User: The target is the bacterial putative phosphinothricin acetyltransferase YwnH: MTIRRANENDIPRLLELLEQVLQIHADIRPDIFIPGTTKYTNEELAQMIKDDTKPIYVAADENDNCLGYAFCQLREQPFSNNMVPFTSLFIDDLCVDASTRGQHIGEQLFVHVKEEAKRLGCYEVTLNVWAGNTSAEKFYEKMGLKTKEQQMEYIL
The starting minibinder is: GREIRIEEKEMTFEEVKELLEELRKEGDFKLKLLFFYDEDDDVDPVLVVSLPDGTQINIFGIKGVDAEELAEYLKEEFGLDDVKVLMLN

The two are predicted to dock like this:
């Protein structure tokens, strides 16, 4: 198993996994997510793979099949007179194939992203966890993350 | 606005059974069972209940049952197959 940057050969598997994740989001929040659509086109993924400010990491098996991914974005703190400037590596989406359960691929992906954030000079690694996904909350707390802020909603 | 109304609730297994038995009498609802996995095989089930009036109830924090027993009950009583997911955010 190898963790590396995504390349164009990964695109079919990335789209397959992204579609599954979209369906899960749409099952939980059909008021927000539209099933059967696509988050990224093939063209958009091909461009993102080349963009070093939006690194995509993959875990690949011995046959170079993608087992999981992490879509990341370099984010700079917006300019503000009252804030220290810094860079964060934001994990937009991290998913592993359910068949990999017990293989610690999600942990290995996160550890790789954290090491990459250090190499890139980032101050922190950040992510969002959807309400109700307490397994993800426990996982990231185990990995050493702390709550920075919470977004709350009232649906009108 | 949208015609979908989402309600999020925590329920015990007994409360889930009572709700589903009442809905069974009406016959007009849909179920989906999602299991969020972590690397240590801990799971958090979420039961999604869709009603014909556009209300959806997302039931999490289901106490008084383990994930296997919940899945078996839903499969035996409602023919529901679970959806297993390993989504880390």
């Amino acid at each position: 198993m190898t963790i590396r940057r995504a390349n164009e050969n990964d695109i079919p598997r990335l789209l397959e996994l992204l579609e599954q994740v979209l369906q899960i989001h749409a099952d939980i929040r059909p008021d927000i997510f539209i099933p059967g659509t696509t988050k990224y086109t093939n063209e958009e993924l091909a461009q993102m793979i080349k963009d070093d400010t939006k690194p995509i990491y993959v875990a690949a098996d011995e046959n170079d099949n993608c087992l999981g991914y992490a879509f990341c974005q370099l984010r700079e703190q917006p300019f503000s007179n009252n804030m220290v400037p810094f860079t964060s590596l934001f994990i937009d989406d991290l998913c592993v194939d359910a068949s990999t359960r017990g293989q610690h691929i999600g942990e290995q992906l996160f550890v790789h992203v954290k090491e990459e954030a250090k190499r890139l000079g980032c101050y922190e690694v950040t992510l969002n966890v959807w309400a109700g996904n307490t397994s993800a909350e426990k996982f990231y707390e185990k990995m050493g993350l702390k709550t920075k802020e919470q977004q709350m909603e009232y649906i009108l | 606005g949208r015609e979908i109304r989402i309600e999020e609730k925590e329920m015990t297994f007994e409360e889930v059974k009572e709700l589903l038995e009442e809905l069974r009498k009406e016959g007009d609802f849909k179920l989906k069972l999602l299991f969020f996995y972590d690397e240590d095989d801990d799971v958090d089930p979420v039961l999604v209940v869709s009603l014909p009036d556009g209300t959806q109830i997302n039931i999490f924090g289901i106490k008084g049952v383990d994930a296997e027993e919940l899945a078996e009950y839903l499969k035996e009583e409602f023919g529901l197959d679970d959806v297993k997911v390993l989504m880390l955010n």

Reply: Every structure and outcome here is a model's prediction, not an experimental measurement.

User: What's L to D at binder position 34 likely to do to binding?

Reply: Likely diminish it. L34, in the second strand, rests against target I28, whereas D34 hydrogen-bonds to target S135. The binder shifts, losing contacts with target D27 and P30, which suggests this spot suits a hydrophobic side chain.

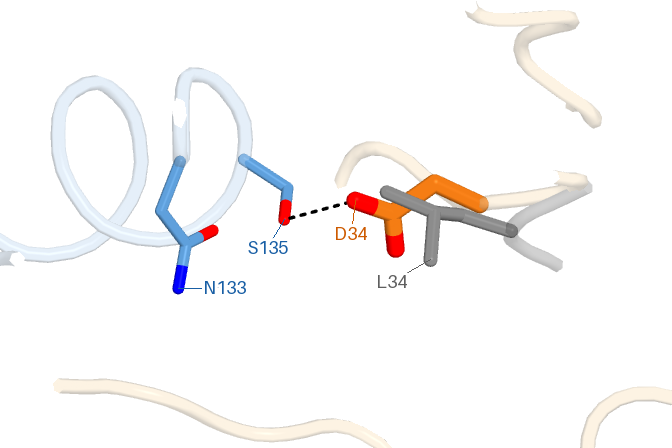
L to D at 34 near target N133 and S135, with the old binder overlaid on the new pose (old side chain gray, new orange, target blue). The close-ups each come from a single predicted structure, whose polar contacts are dashed; the text follows the consensus of the predictions, so the two can differ.

User: Does M to F at position 87 outperform the starting design?

Reply: No, predicted binding is on par. This fifth-strand residue trades target I24 and H25 for L94, V96, A136 and F139. Contacts lost elsewhere may offset the ring's new packing.

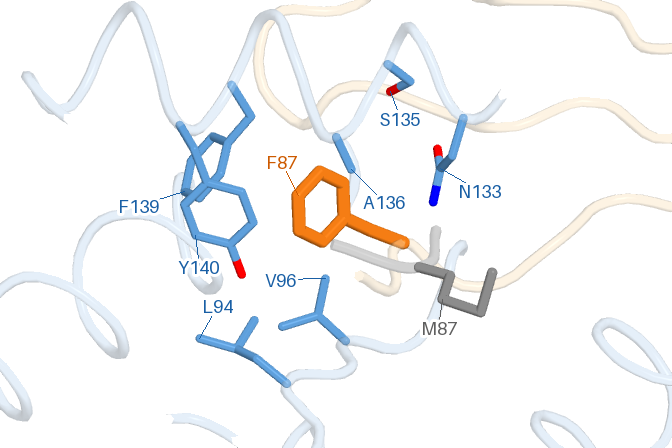
M to F at 87, with target L94, V96, A136 and F139.

User: Is binding improved by R to K at position 2, F to M at 36, L to F at 86 and L to Q at 88?

Reply: No, predicted binding declines. Neither residue at 2 holds the target, and M36 loses the packing against target I24 and N133. Both leucines had backbone hydrogen bonds and hydrophobic contacts along target L94 to V96, which their replacements only graze. That loosening probably matters, though no swap is tested alone.

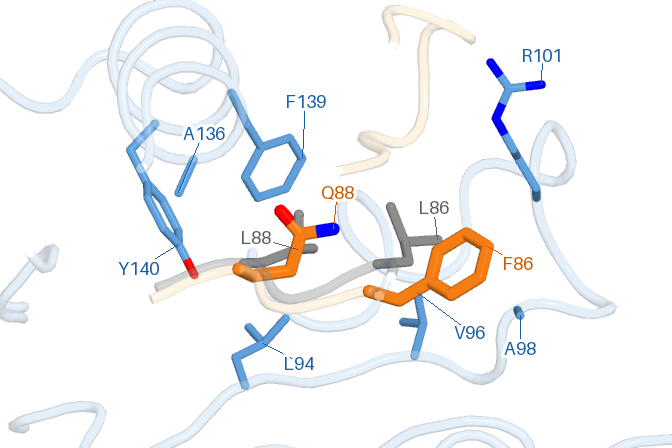
L to Q at 88 and L to F at 86, with target L94, V96 and F139.

User: True or false: K to R at position 32 with N to W at 58 changes binding very little.

Reply: False; predicted binding deteriorates sharply. K32 forms a salt bridge with target D27, and N58 hydrogen-bonds to the backbone of target I28. Tryptophan may be too bulky there, but the mutant has no reliable pose to explain the loss.

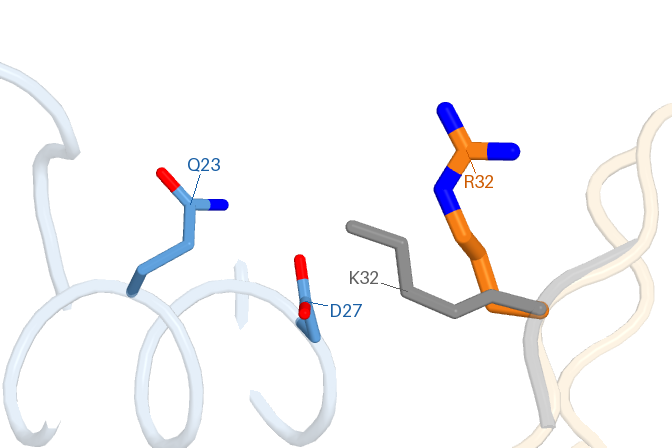
K to R at 32, overlaid on the earlier pose, with target Q23 and D27.

User: Do E to Y at position 8 and E to D at 39 help or hurt?

Reply: They help in the prediction, making this mutant the current lead. Y8, in the first strand, reaches target A131, where E8 had no steady partner. In its loop, the shorter D39 extends hydrogen bonding from the backbone of target G106 to I105 and E107 too, despite E107's like charge. Either swap could be responsible.

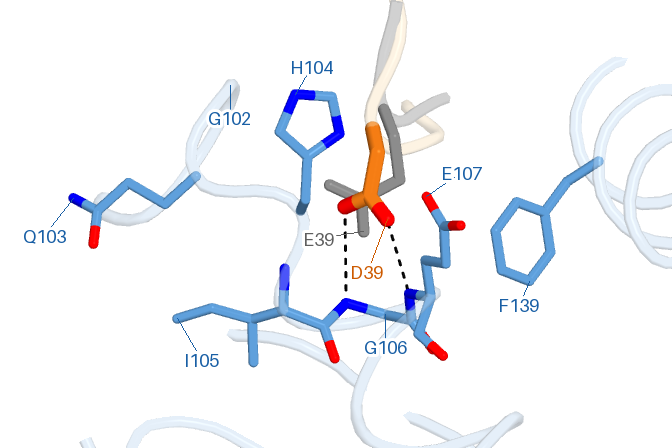
E to D at 39, with target H104, I105, G106 and E107.

User: Identify the impact of F to N at position 36, V to L at 43, N to L at 58 and M to L at 87.

Reply: Predicted binding strength falls steeply. N36 loses F36's contacts with target I24, N133 and S135, and L43 drops a faint touch on S135. L58 leans on target I28 without the hydrogen bond, while L87 settles against target V21 and I24. The lost ring and hydrogen bonds are plausible causes.

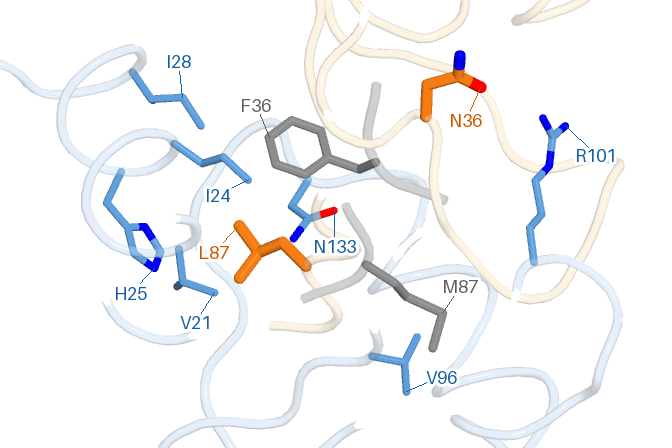
M to L at 87 and F to N at 36, with target V21, I24 and N133.

User: What are I to W at position 4, D to L at 39, Q to Y at 56 and F to Q at 60 likely to do?

Reply: Likely diminish binding greatly, leaving no dependable pose. In the current lead, I4 and Q56 touch target P30, F60 meets target G132, and D39 and Q56 hydrogen-bond to target backbone. Leucine's side chain cannot make such bonds, but blame can't be assigned.

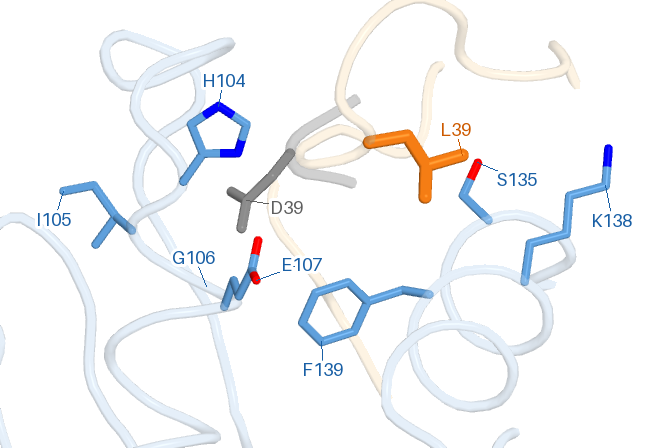
D to L at 39, with target H104, G106 and E107.

User: Is it correct that D to E at position 39 outperforms the current lead?

Reply: Incorrect; predicted performance is on par, so D39 stays. E39 lies against target H104 and F139 without the backbone hydrogen bonds. Either acid seems acceptable, hinting that Y8 contributed more to the earlier gain.

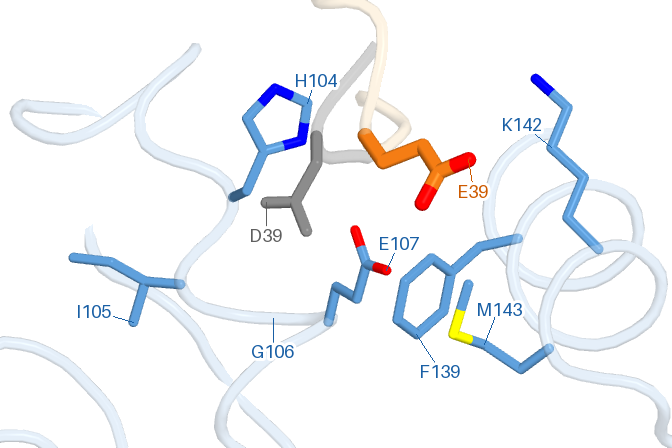
D to E at 39, with target H104, E107 and F139.

User: Compared with the current lead, does V to I at position 46 improve binding?

Reply: No, binding is predicted to be about equal. The larger third-strand residue firms up a glancing contact with target G132, apparently too little to matter.

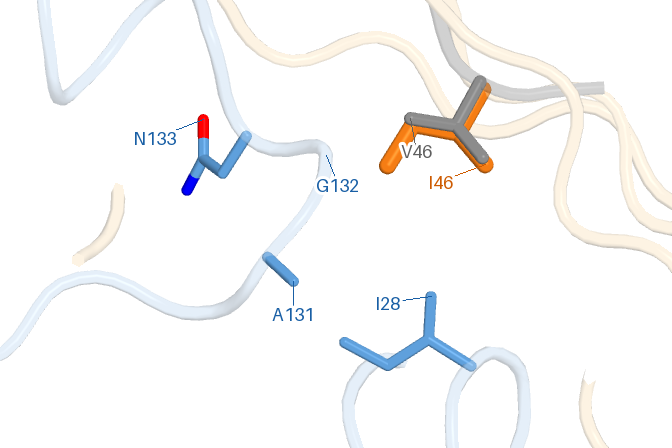
V to I at 46, with target I28 and G132.

User: True or false: F to M at position 36, D to L at 39, D to Y at 41 and N to L at 89 change binding very little.

Reply: False; modelled binding deteriorates. M36 loses target I24, L39 gives up its hydrogen bonds, and Y41 merely brushes target H104 instead of R101. L89 gains hydrophobic packing around target L94 and F139, which seemingly cannot compensate.

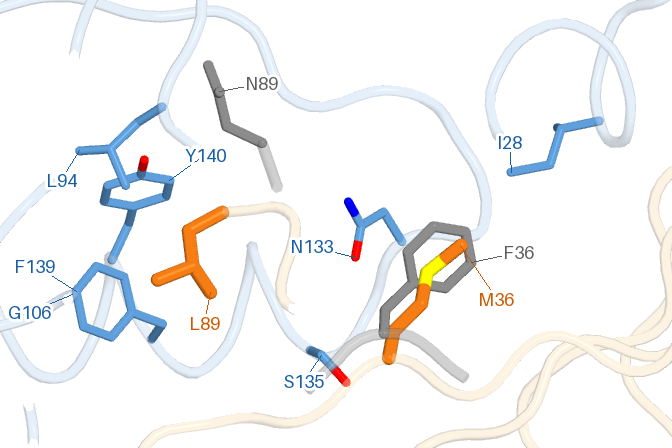
N to L at 89 and F to M at 36, with target L94, N133 and F139.

User: Does M to R at position 87 help or hurt?

Reply: It helps predicted binding, and this mutant becomes the current lead. M87 only skims the target here. R87 packs against target V96, pairs backbones with it, and hydrogen-bonds to the backbone of target T100. Phenylalanine also paired with V96 without benefit, so arginine's extra polar reach may be the difference.

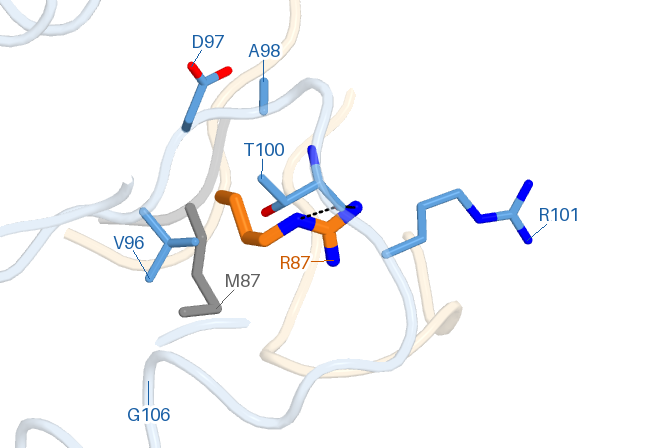
M to R at 87, with target V96, T100 and R101.

User: Identify the impact of I to D at position 6 and V to E at 48.

Reply: Computed binding strength drops sharply, with no trustworthy pose. I6 sits against target R29 and D31, and V48 grazes target D27. New acids near those aspartates could be repelled.

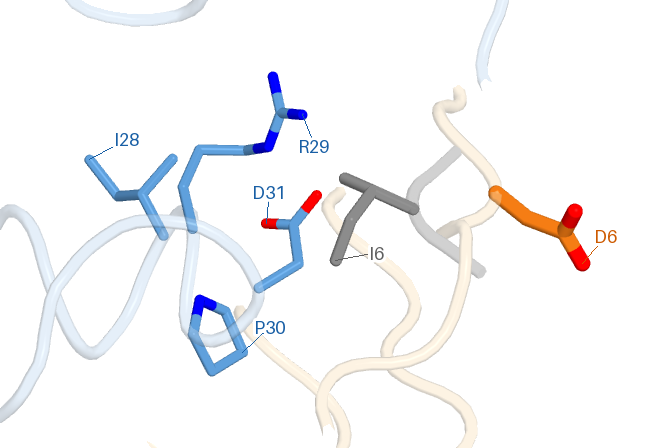
I to D at 6, overlaid on the earlier pose, with target R29, P30 and D31.

User: What are E to R at position 3, I to G at 6, L to I at 34 and L to I at 88 likely to do?

Reply: Likely enhance binding, and all four pass into the current lead. R3 brushes target L156, which E3 did not. G6 gives up target R29 and D31, but binder R2 and I4 gain P30 and R29. I34 keeps target I24 and I28 while losing D27, and I88 adds target Y140 to L94 and F139. Both isoleucines preserve hydrophobic packing, though no single swap can take credit.

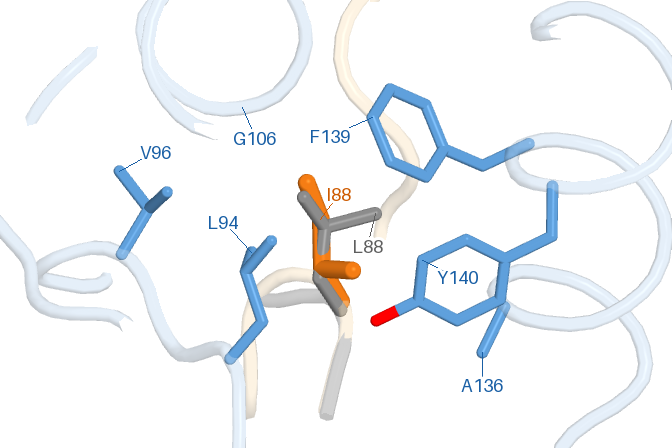
L to I at 88, with target L94, F139 and Y140.

User: Is it correct that F to I at position 60 with R to F at 87 outperforms the current lead?

Reply: Incorrect; it is predicted to underperform badly. In the fourth strand, I60 keeps target G132 but loses I28 and A131. F87 gains hydrophobic contacts yet forfeits the bonds to target T100 and V96. Either loss could matter.

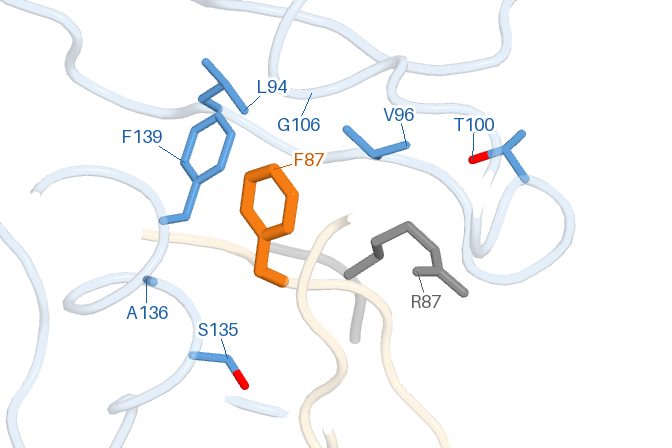
R to F at 87, with target L94, V96, T100 and F139.

User: Does binding improve with F to Y at position 60 and R to M at 87?

Reply: No, predicted binding declines. Y60 keeps the same target partners as F60. M87 still pairs with target V96 but loses the T100 hydrogen bond, again suggesting that arginine's polar tip is useful, although the tyrosine may also cost something.

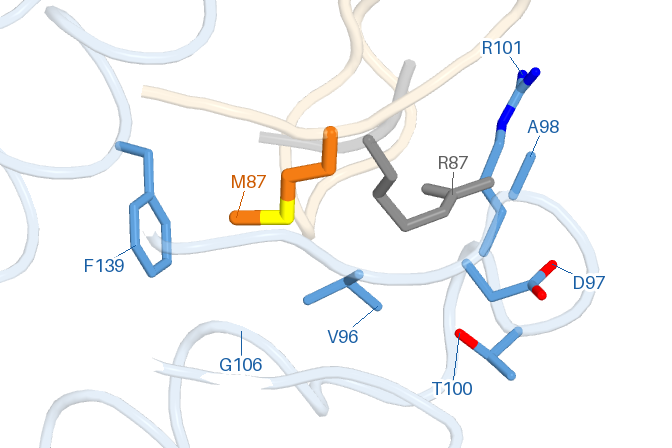
R to M at 87, with target V96, T100 and F139.

User: True or false: D to N at position 41 with N to H at 89 changes binding very little.

Reply: False; predicted binding weakens. Neutral N41 leaves target R101 and G102, only skimming K138. H89 keeps hydrogen bonds to target H25 and D93 and adds V21, but loses backbone pairing with L94. Both released attachments may contribute.

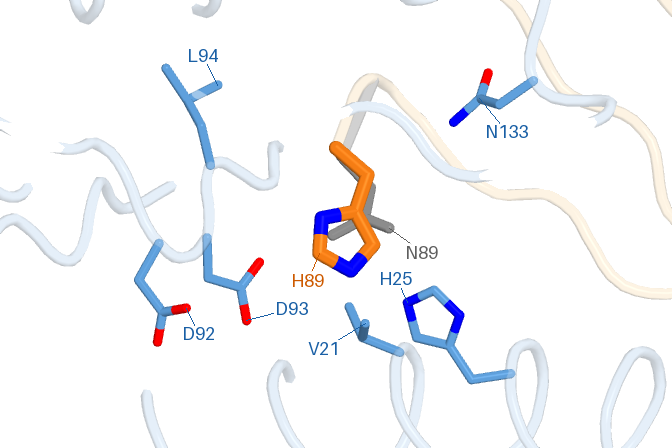
N to H at 89, with target V21, H25, D93 and L94.

User: Which design is best overall?

Reply: The mutant carrying R3, G6, Y8, I34, D39, R87 and I88, predicted to bind far better than the start: GRRIRGEYKEMTFEEVKELLEELRKEGDFKLKLIFFYDDDDDVDPVLVVSLPDGTQINIFGIKGVDAEELAEYLKEEFGLDDVKVLRIN

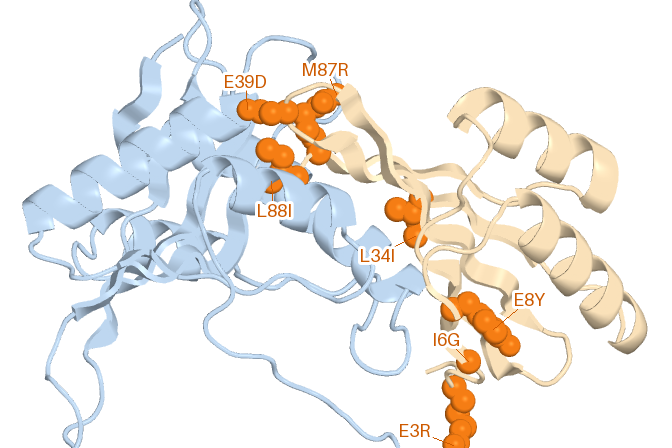
The final complex, target pale blue and binder pale orange, with changed side chains as orange spheres.

User: What does this target want from a binder?

Reply: The predictions favor hydrophobic cover for target I24 and I28, supplied by binder I34, F36 and F60. They also favor a tail running along target L94 to V96, with arginine at 87 reaching T100, a branched hydrophobic residue at 88 against F139 and Y140, and N89 bonding to H25, D93 and L94.

Around these, the best design keeps K32 opposite target D27, Q56 and N58 hydrogen-bonded to the backbone near target I28, and acids at 39 and 41 beside target R101 to E107.

Avoid aspartate at 34. More tentatively, since those swaps came in groups, avoid acids at 6 and 48, replacing F36, and trading polar contacts for hydrophobic bulk at 39, 56, 58 or 87.